Researcher: A glutamate on a helix of our target, a DUF488 family protein, faces an arginine, a tyrosine and acidic side chains from the antibody Fv designed against it.

The target sequence is: MGAVIKRVYDEASEADGFRVLVDRLWPRGVSRDRAAIDLWLKDVAPSPDLRIRWHVGSEGWDDFVEDYRGELASNPAVDELRMLHVEHPLLTLVYASRDTERNHAVILQEFLDRSEGAPRTVADDNSESSVDQQA

The starting Fv is: VH: QVQLVQSGAEVKKPGSSVKVSCKASGYTFTTYSISWVRQAPGQGLEYLGYILALNGITNYNDKFKGRVTITADKSTSTAYMELSSLRSEDTAVYYCARSEGATTRISLDVWGQGTMVTVSS VL: DVVMTQSPLSLPVTLGQPASISCRSSQSVDGYFFLSYVYWFQQRPGQSPRRLIYKNSFRSSGVPDRFSGSGSGTDFTLKISRVEAEDVGVYYCMQGLQSPPTFGQGTKLEIK

The two are predicted to dock like this:
């Protein structure tokens, strides 16, 4: 049951479930009523510096992905998002970017899915046997 | 097409228990919660609690917490509400209704047909 | 618990005329970011409740556009722009933000 992503400019639907805006800035040209945002979690968005580097094109996609994952690994807002997802199995990460394939919401969605689907034990790593070692 | 179909009417004596079923169809059962709401004859609506079938999380109105148990069977897409220690004041129509998500955002978008429970000596 | 207070409790209306039902909450039912968790239900005689409006202003699927919801904070309104014969029934508001969800007392809409 992974979170989904959706552009804020696409019509909100009740099937979206709990709608979280994951942009740092409020999207231009959309009213609060139309956006139907349950929570604006701006602290989970890329840092202002990282956002600018991506926006002006001074950072490539692979570097942006790596840098944003680094920010997410220690970001308390990710924990808040995970708790929301437990309470709301239908969770939609809402974003403004025109590029539906290369944006921070795609990275955030993947980041949440990995932790949600991955076991936390060492034995679940490939070739690692320390957890399965019965004395 | 989303449907919630409830079990039939029941007549119970005070002190006994009743268990009402709510069979869901037309959607992914685990992605929605099932709530229970009752309506005494000629009265308004009163919320009892919910279950989120995905993980079994329940929440009960404190008014009923000691007497109500809500369960779900994912294999049959069916939720159940059991009310124990029945009193005449528990005579009501009992409805199931679903909500997307759980816990703090109860929306009740689709309702069952209702189950009349009569508690009489 | 959040108390939801409806007015009027009885609403006789002439066919084709507008109707308005008020619901006041004892505390704010606005969520974290300006979205109000107020819901409106219609219960026709002998039937289950049917949700008309969710999150204050959004019509549920299949609900005619003559029904609309508005308001914020503690004051909310359901409007029917032109009442039709099938609109007879009892209308309930509900808040879905705070546990437990709570309903208004109901407003009985009747055709004069």
């Amino acid at each position: 049951m992974g979170a989904v992503i959706k552009r804020v400019y696409d019509e909100a639907s009740e099937a979206d479930g709990f709608r979280v805006l994951v942009d740092r800035l409020w999207p231009r040209g959309v009213s609060r009523d139309r956006a139907a945002i349950d929570l604006w979690l701006k602290d989970v968005a890329p840092s202002p510096d990282l956002r600018i580097r991506w926006h002006v094109g001074s950072e490539g996609w692979d570097d942006f992905v790596e840098d944003y994952r680094g920010e997410l690994a220690s970001n308390p807002a990710v924990d808040e998002l995970r708790m929301l997802h437990v309470e709301h199995p239908l969770l939609t990460l809402v974003y403004a970017s025109r590029d539906t394939e290369r944006n921070h919401a795609v990275i955030l969605q993947e980041f949440l899915d990995r932790s949600e689907g991955a076991p936390r034990t060492v034995a679940d790593d490939n070739s690692e046997s320390s957890v399965d070692q019965q004395a | 097409q989303v449907q919630l179909v409830q079990s039939g009417a029941e007549v119970k004596k005070p002190g006994s228990s009743v268990k009402v079923s709510c069979k869901a169809s037309g959607y992914t059962f685990t992605t929605y919660s099932i709530s229970w709401v009752r309506q005494a004859p000629g009265q308004g609506l009163e919320y009892l609690g919910y279950i989120l079938a995905l993980n079994g999380i329940t929440n009960y109105n404190d008014k009923f917490k000691g007497r109500v148990t809500i369960t779900a069977d994912k294999s049959t897409s069916t939720a159940y509400m059991e009310l124990s220690s029945l009193r005449s004041e528990d005579t009501a129509v009992y409805y199931c209704a679903r909500s997307e998500g759980a816990t703090t955002r109860i929306s009740l978008d689709v309702w069952g047909q209702g189950t009349m429970v009569t508690v009489s000596s | 618990d959040v108390v939801m207070t409806q007015s009027p409790l009885s609403l006789p209306v002439t066919l084709g005329q507008p109707a308005s039902i008020s619901c006041r909450s004892s505390q704010s039912v606005d969520g974290y970011f300006f979205l109000s968790y107020v819901y409106w239900f219609q219960q026709r005689p002998g039937q289950s409740p049917r949700r008309l409006i969710y999150k204050n202003s959004f019509r549920s699927s299949g609900v005619p556009d003559r029904f609309s919801g508005s308001g914020s904070g503690t004051d909310f309104t359901l409007k029917i722009s032109r009442v039709e014969a099938e609109d007879v029934g009892v209308y309930y508001c509900m808040q879905g933000l705070q546990s437990p969800p709570t309903f208004g007392q109901g407003t009985k809409l009747e055709i004069k």

How do they fit together?

Modeller: The structures and every shift in binding described here come from computation, not measurement. Numbering is sequential along each chain; H: and L: mark the heavy and light chains, and target residues have no prefix.

Your glutamate, E14, forms a salt bridge with L:R51 and rests against L:Y54, with H:E100 and H:D109 nearby. The light chain also meets W26, R32 and the stretch from A36 to W40, where L:K55 pairs with D38. The heavy chain covers M1, F18 and E87 through L90.

Researcher: What does H:T31W do, where the CDR-H1 threonine lies against M1 and L90?

Modeller: The modelled interface deteriorates. The tryptophan has no reliable placement; although its neighbours are nonpolar, an indole may be too large here.

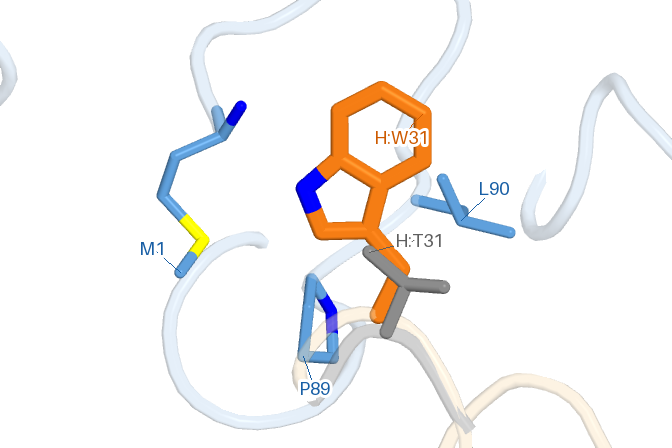
H:T31W near M1, P89 and L90, with the old side chain gray, the new one orange and target residues blue. Only one of the repeated predictions is pictured each time, with dashes for its possible hydrogen bonds; a bond that most other predictions lack is treated as absent in the text.

Researcher: In CDR-L1, L:Y32 leans on L39. What about L:Y32W?

Modeller: The modelled interface is essentially unchanged, so the start remains the running best. Tryptophan also meets L39, and H:E100 picks up a contact with G17. Either aromatic ring seems able to cover that leucine.

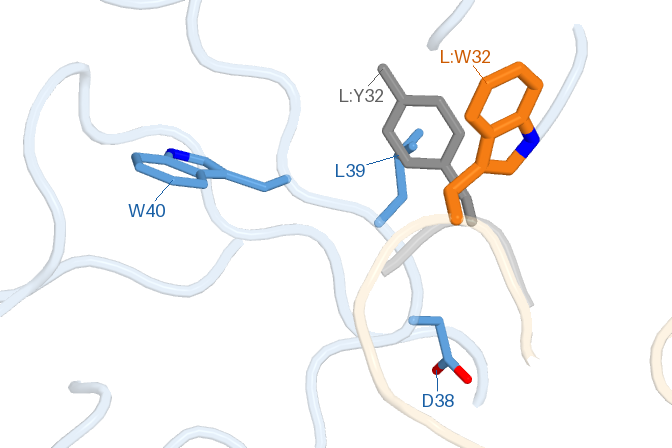
L:Y32W beside D38, L39 and W40.

Researcher: H:G101 in CDR-H3 only grazes E87, H88 and P89. How does H:G101T fare?

Modeller: The modelled interface deteriorates sharply, and no dependable pose emerges. Glycine may permit a close approach or a backbone turn that branched threonine cannot.

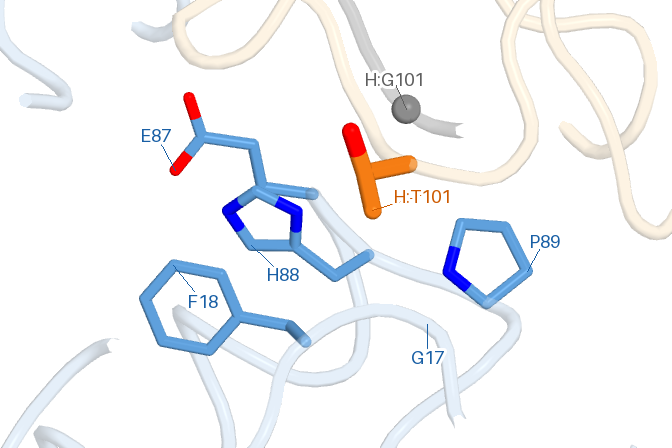
H:G101T with G17, F18, E87, H88 and P89.

Researcher: And H:L52W, at the CDR-H2 leucine resting on P89?

Modeller: With this candidate the modelled interface deteriorates. The ring's position is uncertain, but leucine plausibly fits against the proline in a space too tight for tryptophan.

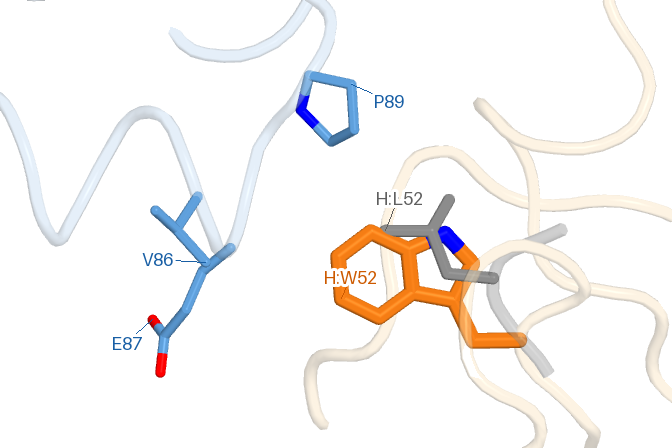
H:L52W near V86, E87 and P89.

Researcher: L:L35 in CDR-L1 sits against A36 and D38. What follows from L:L35I?

Modeller: A large deterioration in the modelled interface, with no trustworthy geometry. Isoleucine matches leucine in size but branches nearer the backbone, so shape probably matters against this target loop.

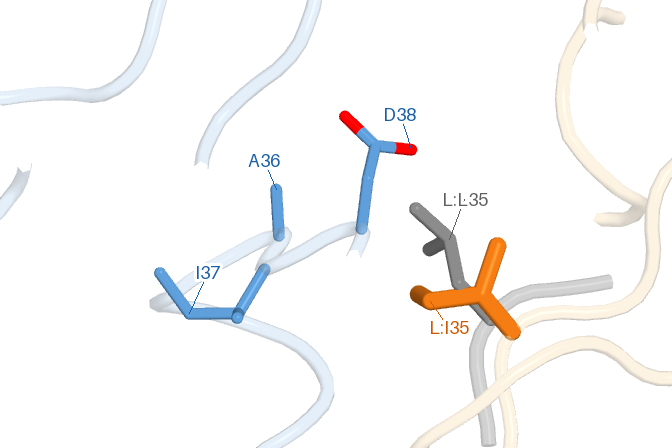
L:L35I beside A36, I37 and D38.

Researcher: H:S107 in CDR-H3 makes only glancing contact with E14. What happens with H:S107R?

Modeller: The modelled interface deteriorates severely. Arginine could in principle pair with the glutamate, but it cannot be placed with confidence. There may be too little room, with L:R51 and L:Y54 already around E14.

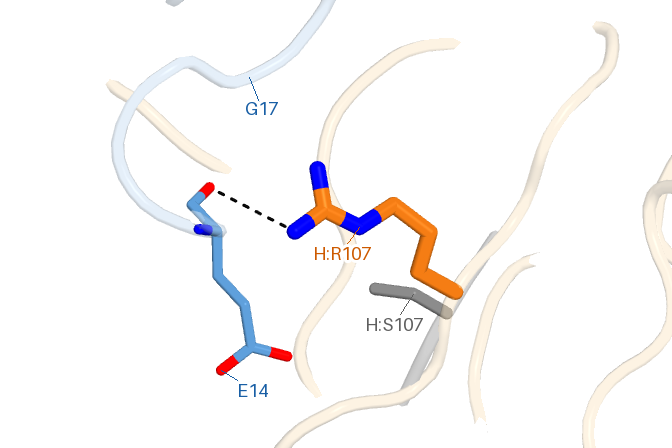
H:S107R near E14 and G17.

Researcher: And H:S107Y, at that same serine beside E14?

Modeller: Again the modelled interface deteriorates greatly, leaving the pose unresolved. A charged and a neutral replacement fare alike, which suggests that their shared bulk is the problem.

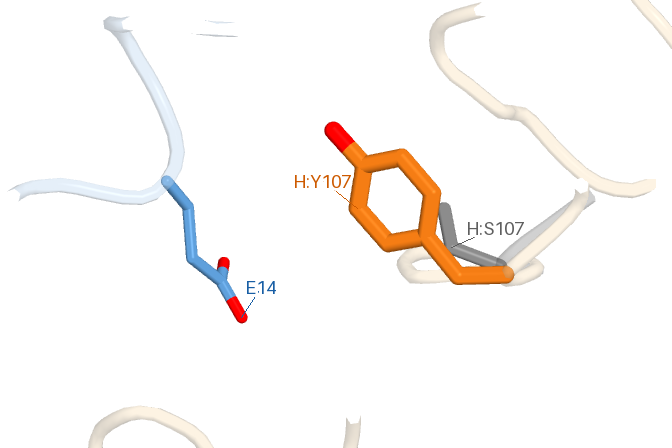
H:S107Y beside E14.

Researcher: H:E100 in CDR-H3 holds its negative charge close to E14. What does H:E100K give?

Modeller: The modelled interface deteriorates steeply, and no reliable contacts are available to explain why. Reversing the charge should relieve repulsion, so charge alone seems a poor guide; a long cationic side chain may be hard to accommodate here.

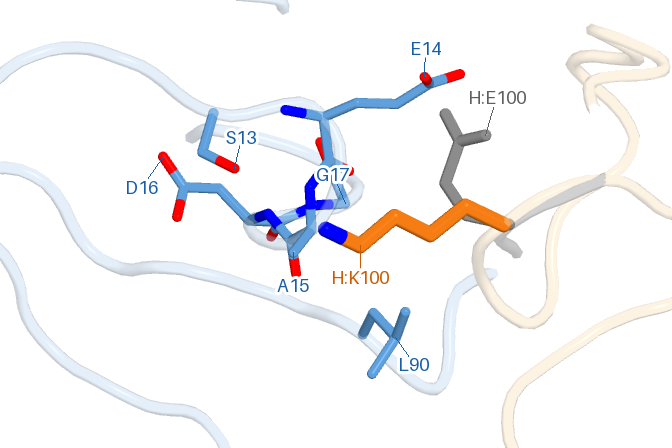
H:E100K laid onto the earlier design's pose, with S13 through G17 and L90.

Researcher: L:Y37 in CDR-L1 hydrogen-bonds to D38. How about L:Y37L?

Modeller: The modelled interface deteriorates heavily. The new arrangement is uncertain, but leucine has no hydroxyl to offer the carboxylate, and losing that bond is a likely cause.

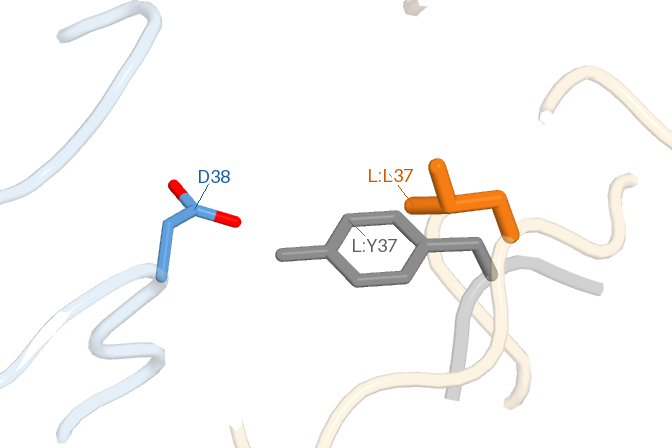
L:Y37L beside D38.

Researcher: One candidate combines H:T31V with H:I57L. The threonine contacts M1 and L90, while the CDR-H2 isoleucine just brushes V86. What is the result?

Modeller: The modelled interface improves, and this candidate replaces the start as the running best. H:V31 keeps M1 and L90 and adds P89, whereas H:L57 has no consistent target contact. H:E100 now touches G17 and no longer holds its charge near E14.

Valine resembles threonine with a methyl in place of the hydroxyl, which may suit this nonpolar patch without tryptophan's bulk. Neither change appears alone, however, so neither can take the credit.

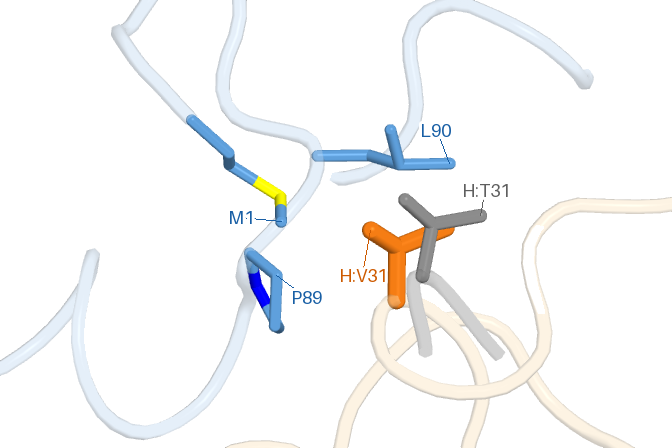
H:T31V with M1, P89 and L90.

Researcher: In that running best, L:L35 touches A36, I37 and D38. What does L:L35A do?

Modeller: The modelled interface deteriorates, with no well-defined pose. Alanine is probably too short to cover the loop. Taken with isoleucine, it suggests that both leucine's reach and its branching matter.

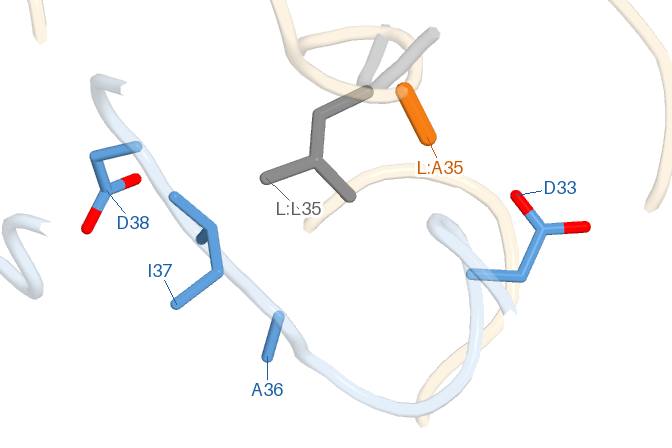
L:L35A near D33, A36, I37 and D38.

Researcher: The framework residue L:Y54 lies against E14. What comes of L:Y54N?

Modeller: The modelled interface deteriorates sharply. Asparagine's placement is unclear, but a short amide presumably cannot replace the broad face that the ring presents to the glutamate.

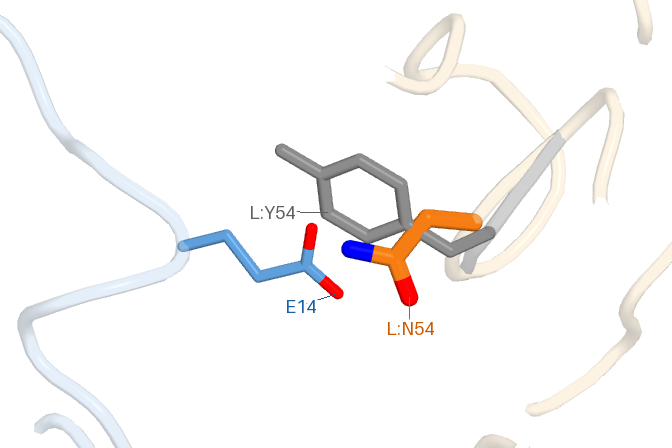
L:Y54N laid onto the earlier design's pose, beside E14.

Researcher: And L:Y54K, replacing that same ring against E14?

Modeller: Here too the modelled interface deteriorates greatly. No dependable pose supports a new salt bridge, and a flexible positive chain seems a poor substitute for flat packing.

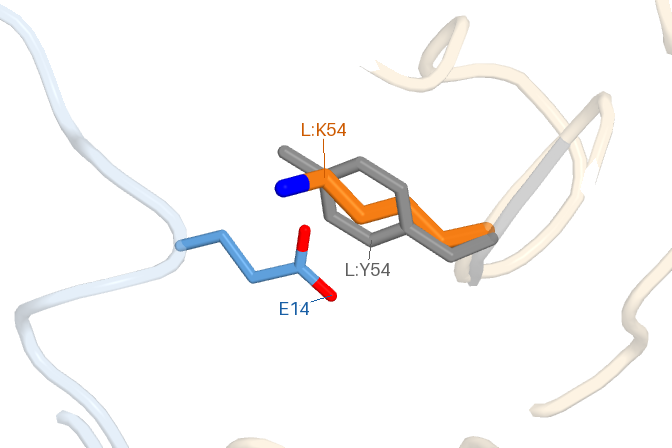
L:Y54K laid onto the earlier design's pose, beside E14.

Researcher: H:E100 currently touches G17 and hydrogen-bonds to H88. How does H:E100V turn out?

Modeller: The modelled interface improves, so the change joins the running best. H:V100 settles against L90, and L:F33 regains a contact with R32 seen in the start. Meanwhile H:A102 loses its backbone hydrogen bond with E87, H:T103 its packing against E87, and H:R105 its contact with F18.

A compact nonpolar side chain probably suits the space beside L90 better than either glutamate or lysine, whose charges are costly to shield from water. That advantage apparently outweighs the losses.

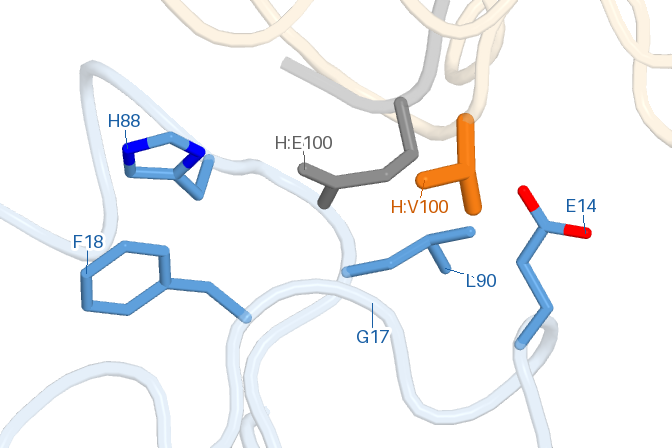
H:E100V among E14, G17, F18, H88 and L90.

Researcher: With L:Y54 still resting on E14, what about L:Y54H?

Modeller: The modelled interface deteriorates, so tyrosine stays. Histidine keeps the E14 contact, and hydrogen bonds appear elsewhere: H:N55 to the backbone of V86, H:T103 to E87, and backbone to backbone between H:A102 and E87. Those gains do not explain the outcome. A smaller ring may preserve part of tyrosine's packing, which would fit the larger setbacks with asparagine and lysine.

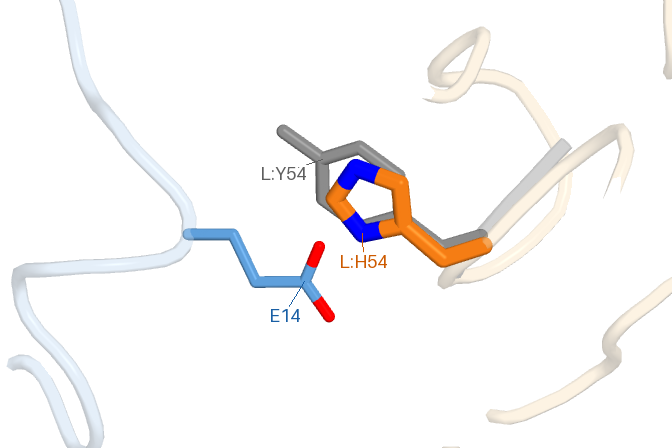
L:Y54H beside E14.

Researcher: L:D30 in CDR-L1 has no persistent contact with the target. What does L:D30L do?

Modeller: The modelled interface improves, and the change is kept. Leucine makes no lasting target contact either, so contacts offer no explanation. Removing the charge or altering the loop's preferred shape might help its neighbours, but that is conjecture.

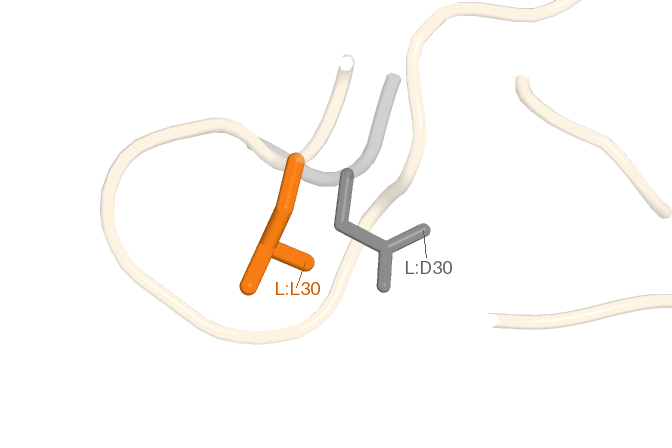
L:D30L, with no target residue close enough to be drawn.

Researcher: Which candidate is best overall?

Modeller: The one carrying H:T31V, H:I57L, H:E100V and L:D30L. Its modelled interface improves greatly over the start, though confidence in that interface is moderate.

Its sequence is: VH: QVQLVQSGAEVKKPGSSVKVSCKASGYTFTVYSISWVRQAPGQGLEYLGYILALNGLTNYNDKFKGRVTITADKSTSTAYMELSSLRSEDTAVYYCARSVGATTRISLDVWGQGTMVTVSS VL: DVVMTQSPLSLPVTLGQPASISCRSSQSVLGYFFLSYVYWFQQRPGQSPRRLIYKNSFRSSGVPDRFSGSGSGTDFTLKISRVEAEDVGVYYCMQGLQSPPTFGQGTKLEIK

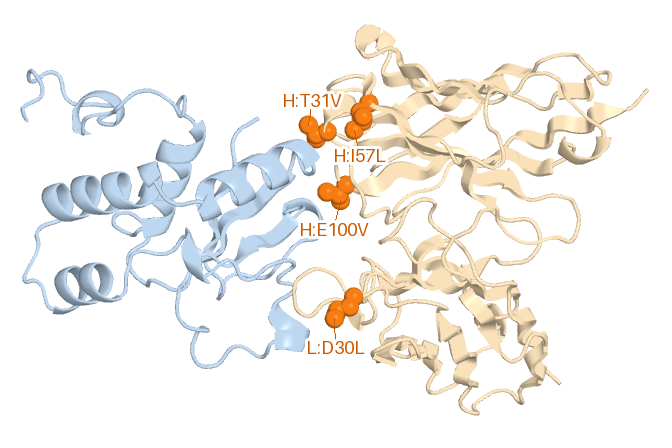
The whole final complex, with the target pale blue, the binder pale orange and side chains that differ from the start as orange spheres.

Researcher: What does this target want from a binder?

Modeller: The predictions favor modestly sized nonpolar side chains around M1, P89 and L90: valines at H:31 and H:100 and leucine at H:52, supported by H:L54 and the ring of H:Y32. The case for H:V31 rests on a paired change with H:I57L.

Along the A36 to W40 loop, they favor leucine's particular shape at L:35, a tyrosine at L:37 to hydrogen-bond with D38, and either tyrosine or tryptophan at L:32 over L39. The L:K55 salt bridge and the packing of L:F33, L:F34 and L:F58 also carry the modelled interface, though no candidate tests them. Away from direct contact, leucine is preferred to aspartate at L:30.

At E14, they favor the tyrosine ring of L:Y54 alongside the L:R51 salt bridge, with a small serine at H:107. They argue against adding positive charges merely because that glutamate is near, placing tryptophan at H:31 or H:52, or enlarging H:G101 or H:S107. Overall, the predictions favor keeping the polar partners of E14 and D38 and surrounding them with side chains of closely matched shape.